The target was a plastocyanin/azurin family copper-binding protein from Burkholderiaceae.

Target sequence: MQGHMQTQTQSPNAAVIRNFMFMPMAMTVKAGSTVTWKNLDGEPHTVVNDAGMFRSAALDQNDTYQFRFDKPGIYKIFCGIHPNMKQTITVQ

Starting nanobody, numbered sequentially like the target: EVQLAESGGGLVEPGGSLRLSCAASGRTGNIISMGWGRQAPGKQRELVATISSSGYTLYVDSVKGRFTISRDNAKNTVYLQMNSLKPEDTAVYYCNAVTRIPSKLYERSWGQGTQVTVSS

Backbone model:
Amino acid sequence: MQGHMQTQTQSPNAAVIRNFMFMPMAMTVKAGSTVTWKNLDGEPHTVVNDAGMFRSAALDQNDTYQFRFDKPGIYKIFCGIHPNMKQTITVQ
Amino acid sequence: EVQLAESGGGLVEPGGSLRLSCAASGRTGNIISMGWGRQAPGKQRELVATISSSGYTLYVDSVKGRFTISRDNAKNTVYLQMNSLKPEDTAVYYCNAVTRIPSKLYERSWGQGTQVTVSS
Repeated sequence: MQGHMQTQTQSPNAAVIRNFMFMPMAMTVKAGSTVTWKNLDGEPHTVVNDAGMFRSAALDQNDTYQFRFDKPGIYKIFCGIHPNMKQTITVQ
Repeated sequence: EVQLAESGGGLVEPGGSLRLSCAASGRTGNIISMGWGRQAPGKQRELVATISSSGYTLYVDSVKGRFTISRDNAKNTVYLQMNSLKPEDTAVYYCNAVTRIPSKLYERSWGQGTQVTVSS
């Protein structure tokens, strides 16, 4: 079943990229969780961690990237193509 | 192979304006983003403004409301209109382009830069 375009019932481990923004721009997940990013823009984006722990390939429209967060901490995310696009993930 | 040629730098008094231009040539068909970065003396280069191939613009907070990036897609040229210039805007301004390359990768290329000096 494709996901709903709902603001109140979003999965806590799901993010989207739309309008050159990570949505949500800040999210909290439990250690051991896998986060999935889906690019909804018609232009490519990437998911890159500031500290160099992971980097996706270029995500075309509807492509996804997943990463499992095992260690608690604060992870800064940006798009390598559009570096002013930023996200913060808190893992606890 | 994308070549970038900047122009429009110069000396201006605080509060003044400058317009930078950057023309891209070579294999420009794979360009997915263009923009401007700057490097002040003793500082690391920072991206300042970007514009996507569809015209979506992004700015760092320190220039919002003062700088405007625009693009002429037919000429593969981007412009940076810099208004209300301050001494802290003094830097070499570098044009950049991001191109798609095989295997869903991308590459950022930089021009040689144009000096902007804001002083009284």

The structures here were all modelled, so every effect on binding is a prediction and not a measurement.

The first mutant carried Val98Trp in the nanobody's CDR3, and predicted affinity fell. Val98 had packed against the target's Ile81, whereas the tryptophan mutant could not be placed with confidence. A bulky ring may not fit there, but without a reliable pose that remained a guess. The starting sequence stayed as the working design.

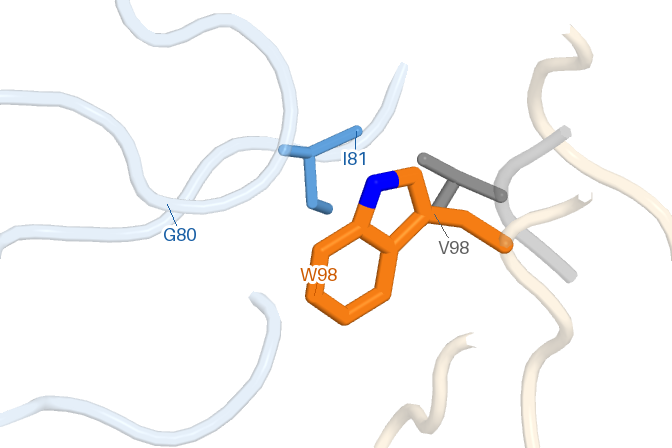
Val98Trp is shown near the target's Gly80 and Ile81, with the old side chain gray, the new one orange and target residues blue. Here and below, any dashes link polar atoms that lie close in one sampled model; the discussion ignores those that don't recur across predictions.

Ser52Asp in CDR2, together with Val98Leu, gave a much poorer predicted binder. Ser52 had rested against the target's Phe20 and hydrogen-bonded to its Glu43, so an aspartate could have brought like charges together. The binding arrangement was again uncertain, and neither edit could be singled out.

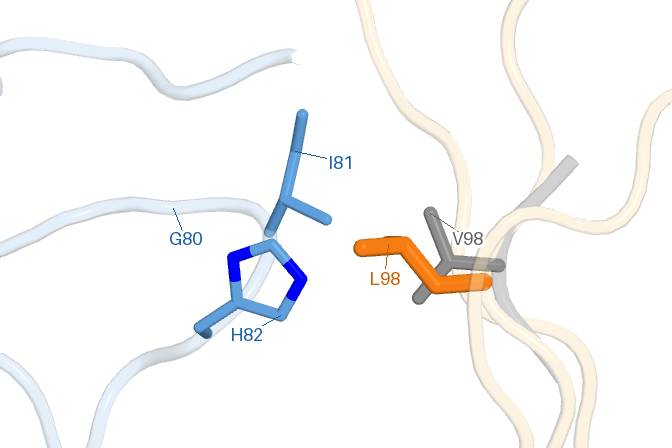
Val98Leu is shown near the target's Gly80, Ile81 and His82, with the mutant laid onto the earlier design's pose.

With Lys104Arg in CDR3, predicted affinity held steady. The lysine had formed salt bridges with the target's Asp60 and Asp63, plus a backbone-to-backbone hydrogen bond with Ala58. Arginine kept all but the Asp60 bridge, suggesting that either positive side chain could serve. Lysine stayed.

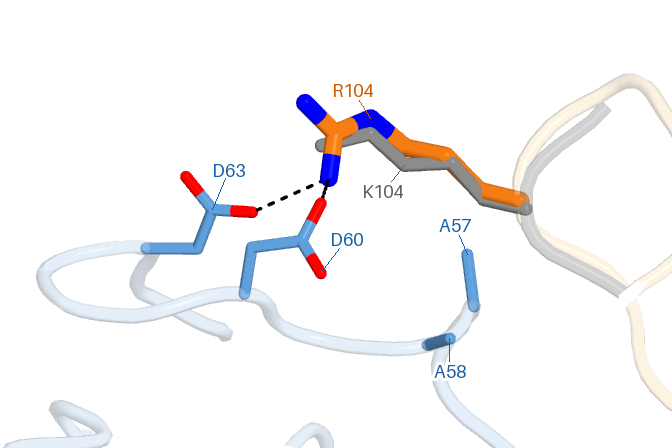
Lys104Arg is shown with the target's Ala57, Ala58, Asp60 and Asp63.

Ser33Leu in CDR1 was expected to make little difference. Serine had only grazed the target's Ile81 and His82, and leucine packed against both. However, the binder's Ser52 lost contact with Phe20, and its Tyr56 lost a hydrogen bond to the Asn19 backbone. Gains and losses may have cancelled, and the edit was dropped.

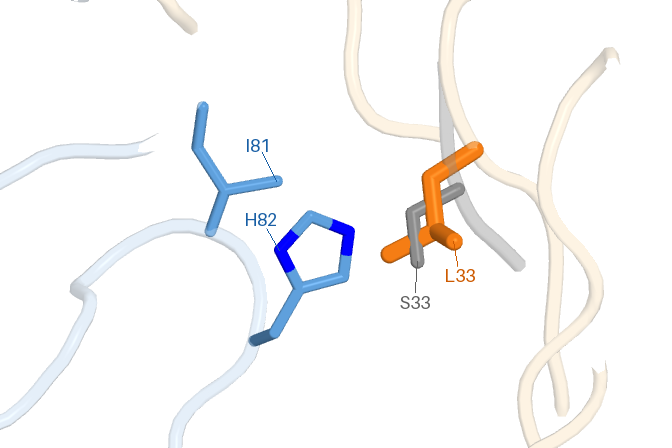
Ser33Leu is shown beside the target's Ile81 and His82.

Pairing Ser54Lys with Tyr56Ile in CDR2 left predicted affinity about level. Ser54 had hydrogen-bonded to the target's Glu43 through backbone and side chain; lysine instead lay against Glu43 and bonded to the Gly42 backbone. Isoleucine kept the tyrosine's packing on Phe20 but gave up Asn19. This edge seemed to accept different arrangements, and the working design was unchanged.

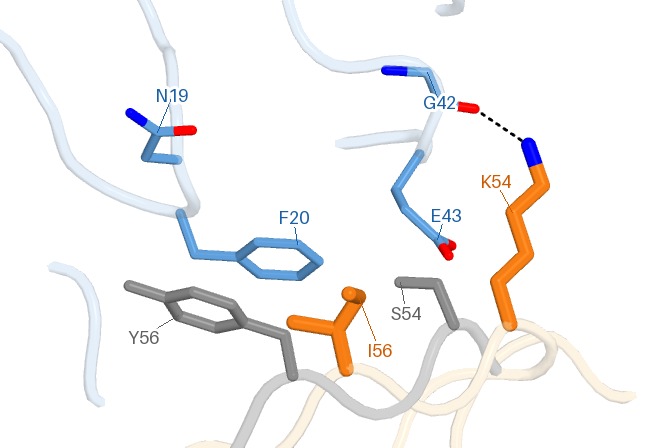
Ser54Lys and Tyr56Ile are shown with the target's Asn19, Phe20, Gly42 and Glu43.

The next mutant, Tyr106Trp in CDR3, was a better predicted binder. Tyrosine had covered the target's Thr46, Gly80 and Ile81. Tryptophan left Ile81 but spread across Val48, Arg55, Ala57 and Ala58, adding hydrogen bonds to Arg55 and the Ser56 backbone. The larger ring system apparently suited this broad patch, outweighing lost contacts elsewhere, including the bridge from the binder's Lys104 to Asp60. This became the working design.

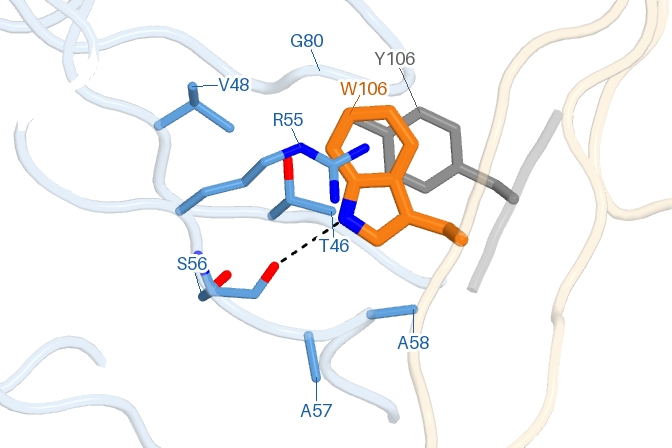
Tyr106Trp is shown with the target's Thr46, Val48, Arg55, Ser56, Ala57, Ala58 and Gly80.

Arg100Ser, also in CDR3, was expected to hurt. Arginine had formed a salt bridge with the target's Asp60, while the short, neutral serine found no lasting partner. The binder's Ile32 also came away from Pro44. Added packing in CDR2 did not appear to make up for the missing charge pair, so arginine stayed.

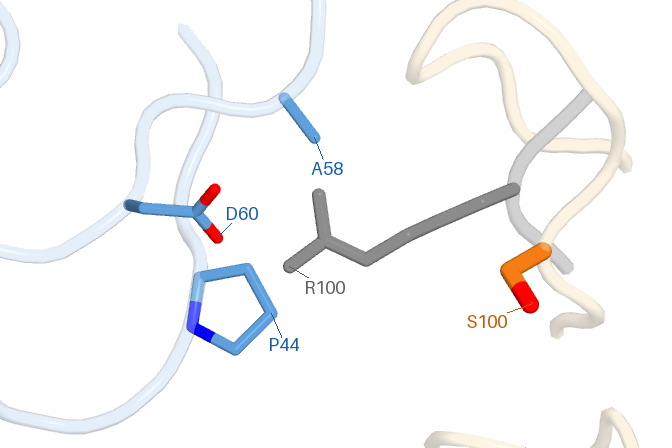
Arg100Ser is shown near the target's Pro44, Ala58 and Asp60.

Predicted affinity fell when Ser52Gly was combined with the reversion Trp106Tyr. Glycine lacked the hydroxyl that had bonded to the target's Glu43, and tyrosine retreated to Thr46, Gly80 and Ile81. The binder's Tyr56 gained contacts with Glu43 and His82, apparently too little to compensate. The reversion probably contributed, but the glycine's share was unclear, and both edits were discarded.

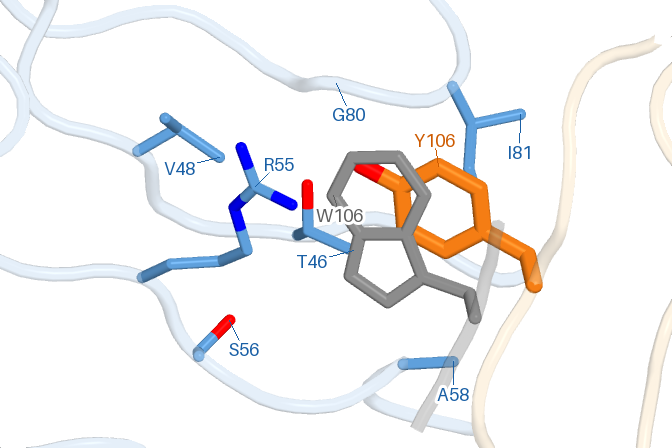
Trp106Tyr is shown with the target's Thr46, Val48, Arg55, Ser56, Ala58, Gly80 and Ile81.

With Ile32Leu in CDR1, predicted affinity rose. Both isomers packed on the target's Pro44 and Ile81, so their own contacts did not explain it. Elsewhere in the binder, Ser33 gained a hydrogen bond to the Ile81 backbone as Arg108 lost one, Ser53 bonded to Glu43, and Ser52 returned to Phe20. Leucine's different branching may have let the loops settle more closely. It joined Trp106 in the working design.

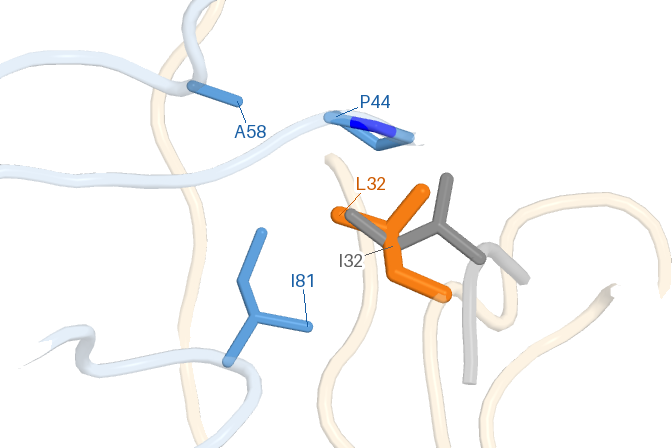
Ile32Leu is shown with the target's Pro44, Ala58 and Ile81.

A mutant combining Tyr59Phe in CDR2 with Trp106Phe was a far poorer predicted binder. Position 59 lost its backbone hydrogen bond to the target's Asn84. Phe106 reached only Thr46, Gly80 and Ile81, as tyrosine had, and CDR2 loosened around Glu43. The smaller ring at 106 was a plausible cause, though the edits were not separated. Neither was kept.

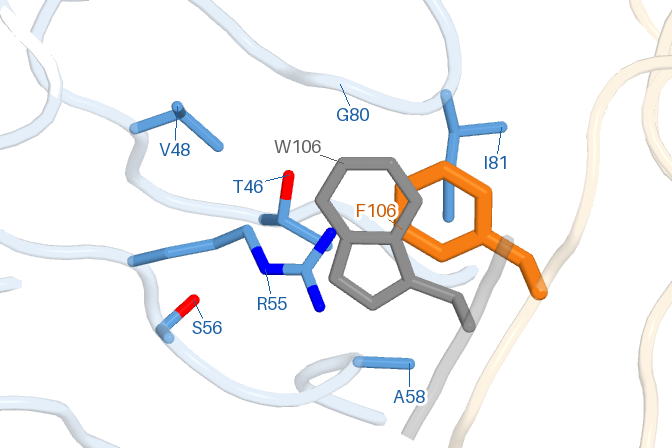
Trp106Phe is shown with the target's Thr46, Val48, Arg55, Ser56, Ala58, Gly80 and Ile81.

Leu32Asp was expected to hurt badly. Where leucine had nestled against the target's Pro44 and Ile81, aspartate only brushed Pro44. The binder's Ser53 and Trp106 also lost hydrogen bonds, to Glu43 and Arg55 respectively. A carboxylate is costly to bury against nonpolar side chains, which probably made it a poor match here. Leucine remained.

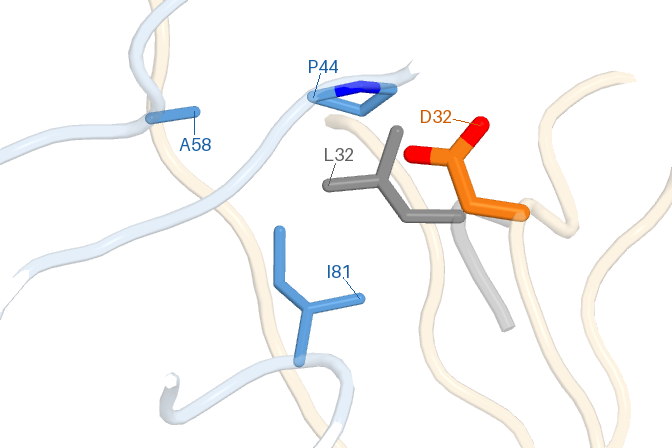
Leu32Asp is shown near the target's Pro44, Ala58 and Ile81.

Tyr56Leu with the CDR3 edit Arg108Trp lowered predicted affinity. Leucine still packed on the target's Phe20, and tryptophan kept the hydrogen bond to the Gly80 backbone while adding packing on Phe78 and Gly80. However, the binder's Ser52 left Phe20, and Ser53 and Ser54 lost hydrogen bonds to Glu43. Those losses may have outweighed the local gain, and the pair was set aside.

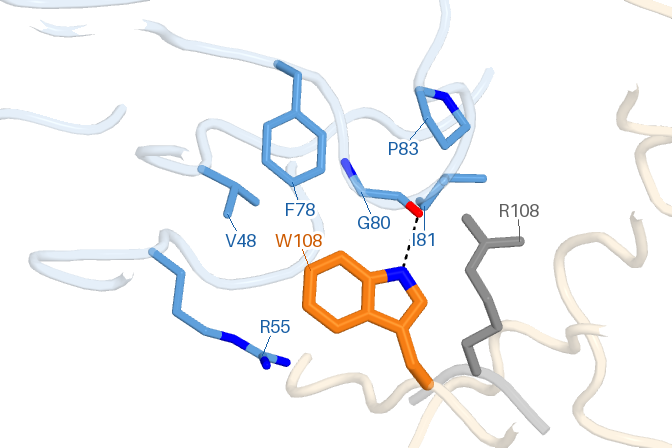
Arg108Trp is shown with the target's Val48, Arg55, Phe78, Gly80, Ile81 and Pro83.

Tyr56Met and Tyr59Gly, both in CDR2, were together expected to help. Methionine packed on the target's Phe20 just as tyrosine had, and glycine preserved the backbone hydrogen bond to Asn84, which needs no side chain. The contacts therefore offered no explanation, and neither edit could take the credit alone. Both entered the working design.

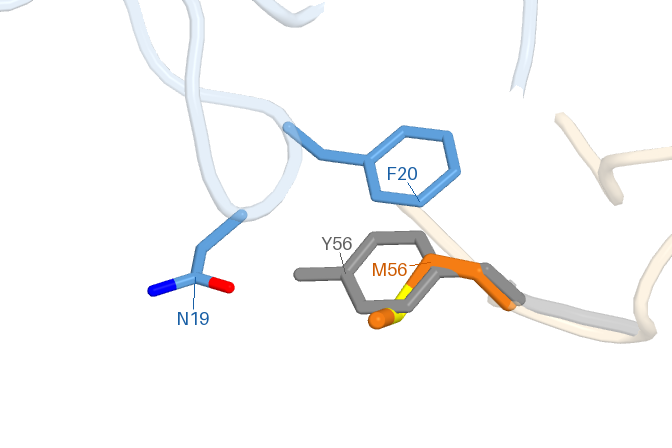
Tyr56Met is shown beside the target's Asn19 and Phe20.

Arg108Lys left predicted affinity essentially unchanged. Arginine's hydrogen bond to the target's Gly80 backbone disappeared, and lysine only skimmed Gly80 and Pro83. Meanwhile, the binder's Leu47 and Thr50 picked up contacts with Asn84. The Gly80 bond thus seemed dispensable, or at least replaceable, though arginine was retained.

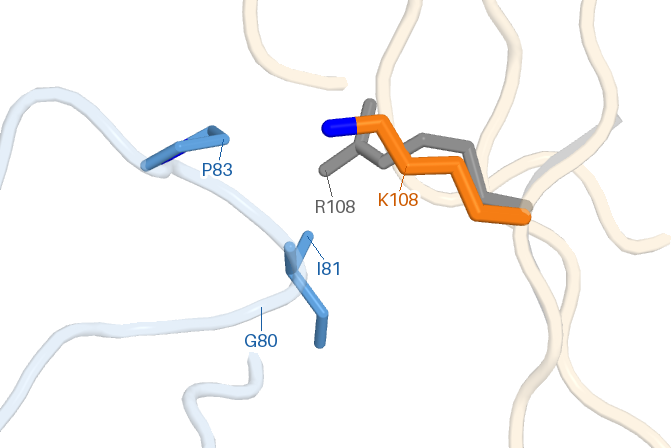
Arg108Lys is shown near the target's Gly80, Ile81 and Pro83.

When Trp106Tyr was made on its own, predicted affinity fell sharply. Tyrosine hydrogen-bonded to the target's Thr46 and packed on Thr46, Gly80 and Ile81, but gave up Val48 and the stretch from Arg55 to Ala58. The binder's Leu58 also left His82. This isolated edit supported the idea that tryptophan's wider reach mattered, and Trp106 stayed.

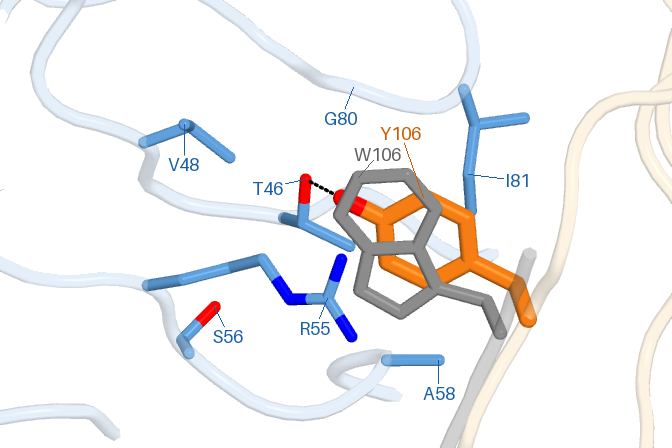
Trp106Tyr is shown with the target's Thr46, Val48, Arg55, Ser56, Ala58, Gly80 and Ile81.

Arg100Tyr plus Arg108Tyr made a much poorer predicted binder. Tyr100 replaced the salt bridge to the target's Asp60 with a hydrogen bond and packed on Ala58, while Tyr108 kept the bond to Gly80. The binder's Leu32 lost Pro44, and Trp106 lost Ala58. Removing the charge at 100 was a likely contributor, given the serine result, but Tyr108 could not be cleared. Both arginines were kept.

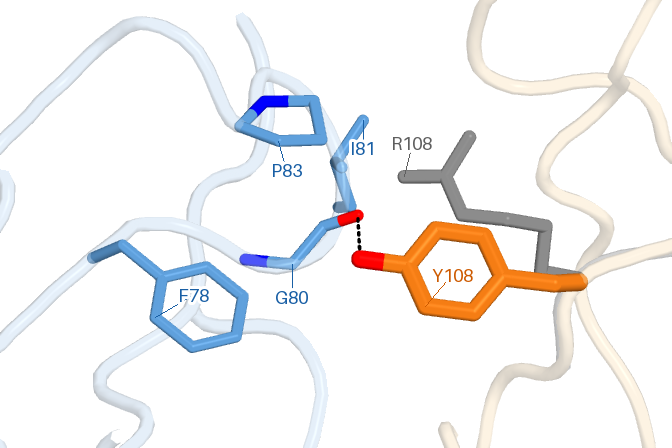
Arg108Tyr is shown with the target's Phe78, Gly80, Ile81 and Pro83.

Arg100His alone was expected to hurt greatly. Histidine, shorter and mostly uncharged at neutral pH, lost the bridge to the target's Asp60 and made no stable contact in its place. Once more, the binder's Leu32 slipped from Pro44 and Trp106 from Ala58. Arginine, which was retained, may both pair with the acid and steady its neighbors.

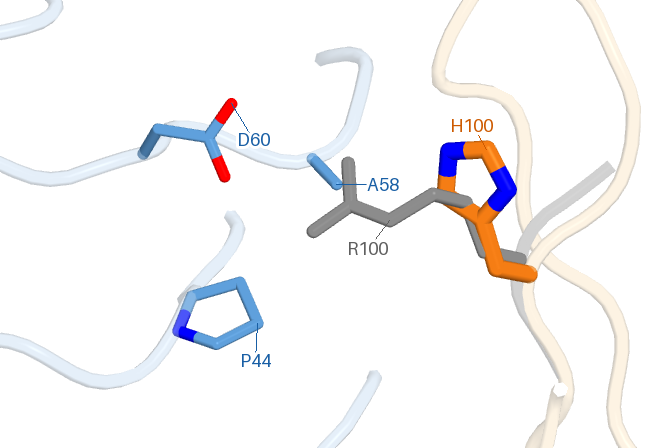
Arg100His is shown near the target's Pro44, Ala58 and Asp60.

With Gly59Asn, the mutant was neither a better nor a poorer predicted binder. Asparagine made the same backbone hydrogen bond to the target's Asn84 as glycine, consistent with a contact that depends little on the side chain. The working design kept glycine.

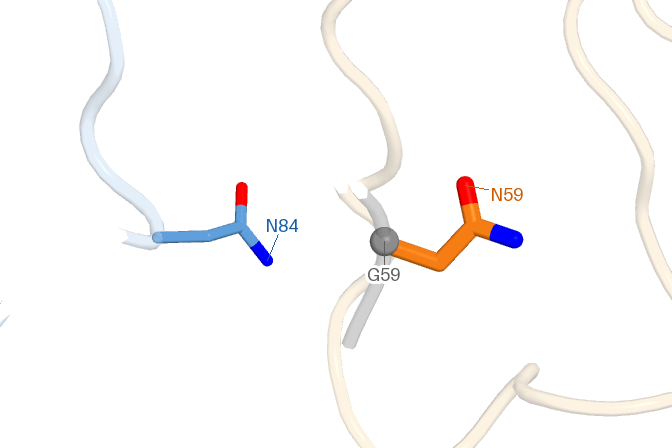
Gly59Asn is shown beside the target's Asn84.

The best design overall carried Ile32Leu, Tyr56Met, Tyr59Gly and Tyr106Trp. It was a far better predicted binder than the starting nanobody, although its modelled interface was only moderately confident.

Final sequence: EVQLAESGGGLVEPGGSLRLSCAASGRTGNILSMGWGRQAPGKQRELVATISSSGMTLGVDSVKGRFTISRDNAKNTVYLQMNSLKPEDTAVYYCNAVTRIPSKLWERSWGQGTQVTVSS

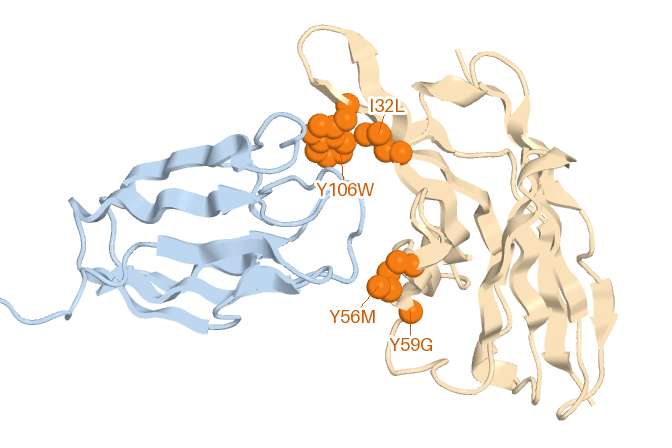
The whole final complex is shown with the target pale blue, the binder pale orange and the side chains that differ from the start as orange spheres.

For this target, the predictions favored a binder with tryptophan at 106, spanning Thr46, Val48, Gly80 and the stretch from Arg55 to Ala58. They favored arginine at 100, opposite the target's Asp60, and a nonpolar residue at 32, preferably leucine, against Pro44 and Ile81. Either lysine or arginine served at 104, beside the target's Asp63.

In the binder's CDR2, the favored design had serines at 52 to 54 bonding to the target's Glu43, methionine at 56 against Phe20, and a backbone hydrogen bond from 59 to Asn84 that glycine or asparagine could supply. Valine at 98 lay against the target's Ile81, and neither larger replacement gave a reliable pose, though leucine was only tried in a pair.

The predictions argued against a smaller ring at 106, loss of the positive charge at 100, and an acid at 32. Extra packing at 33 or 108 brought no predicted gain in mutants that also lost CDR2 contacts, so an edit was best judged across the whole interface.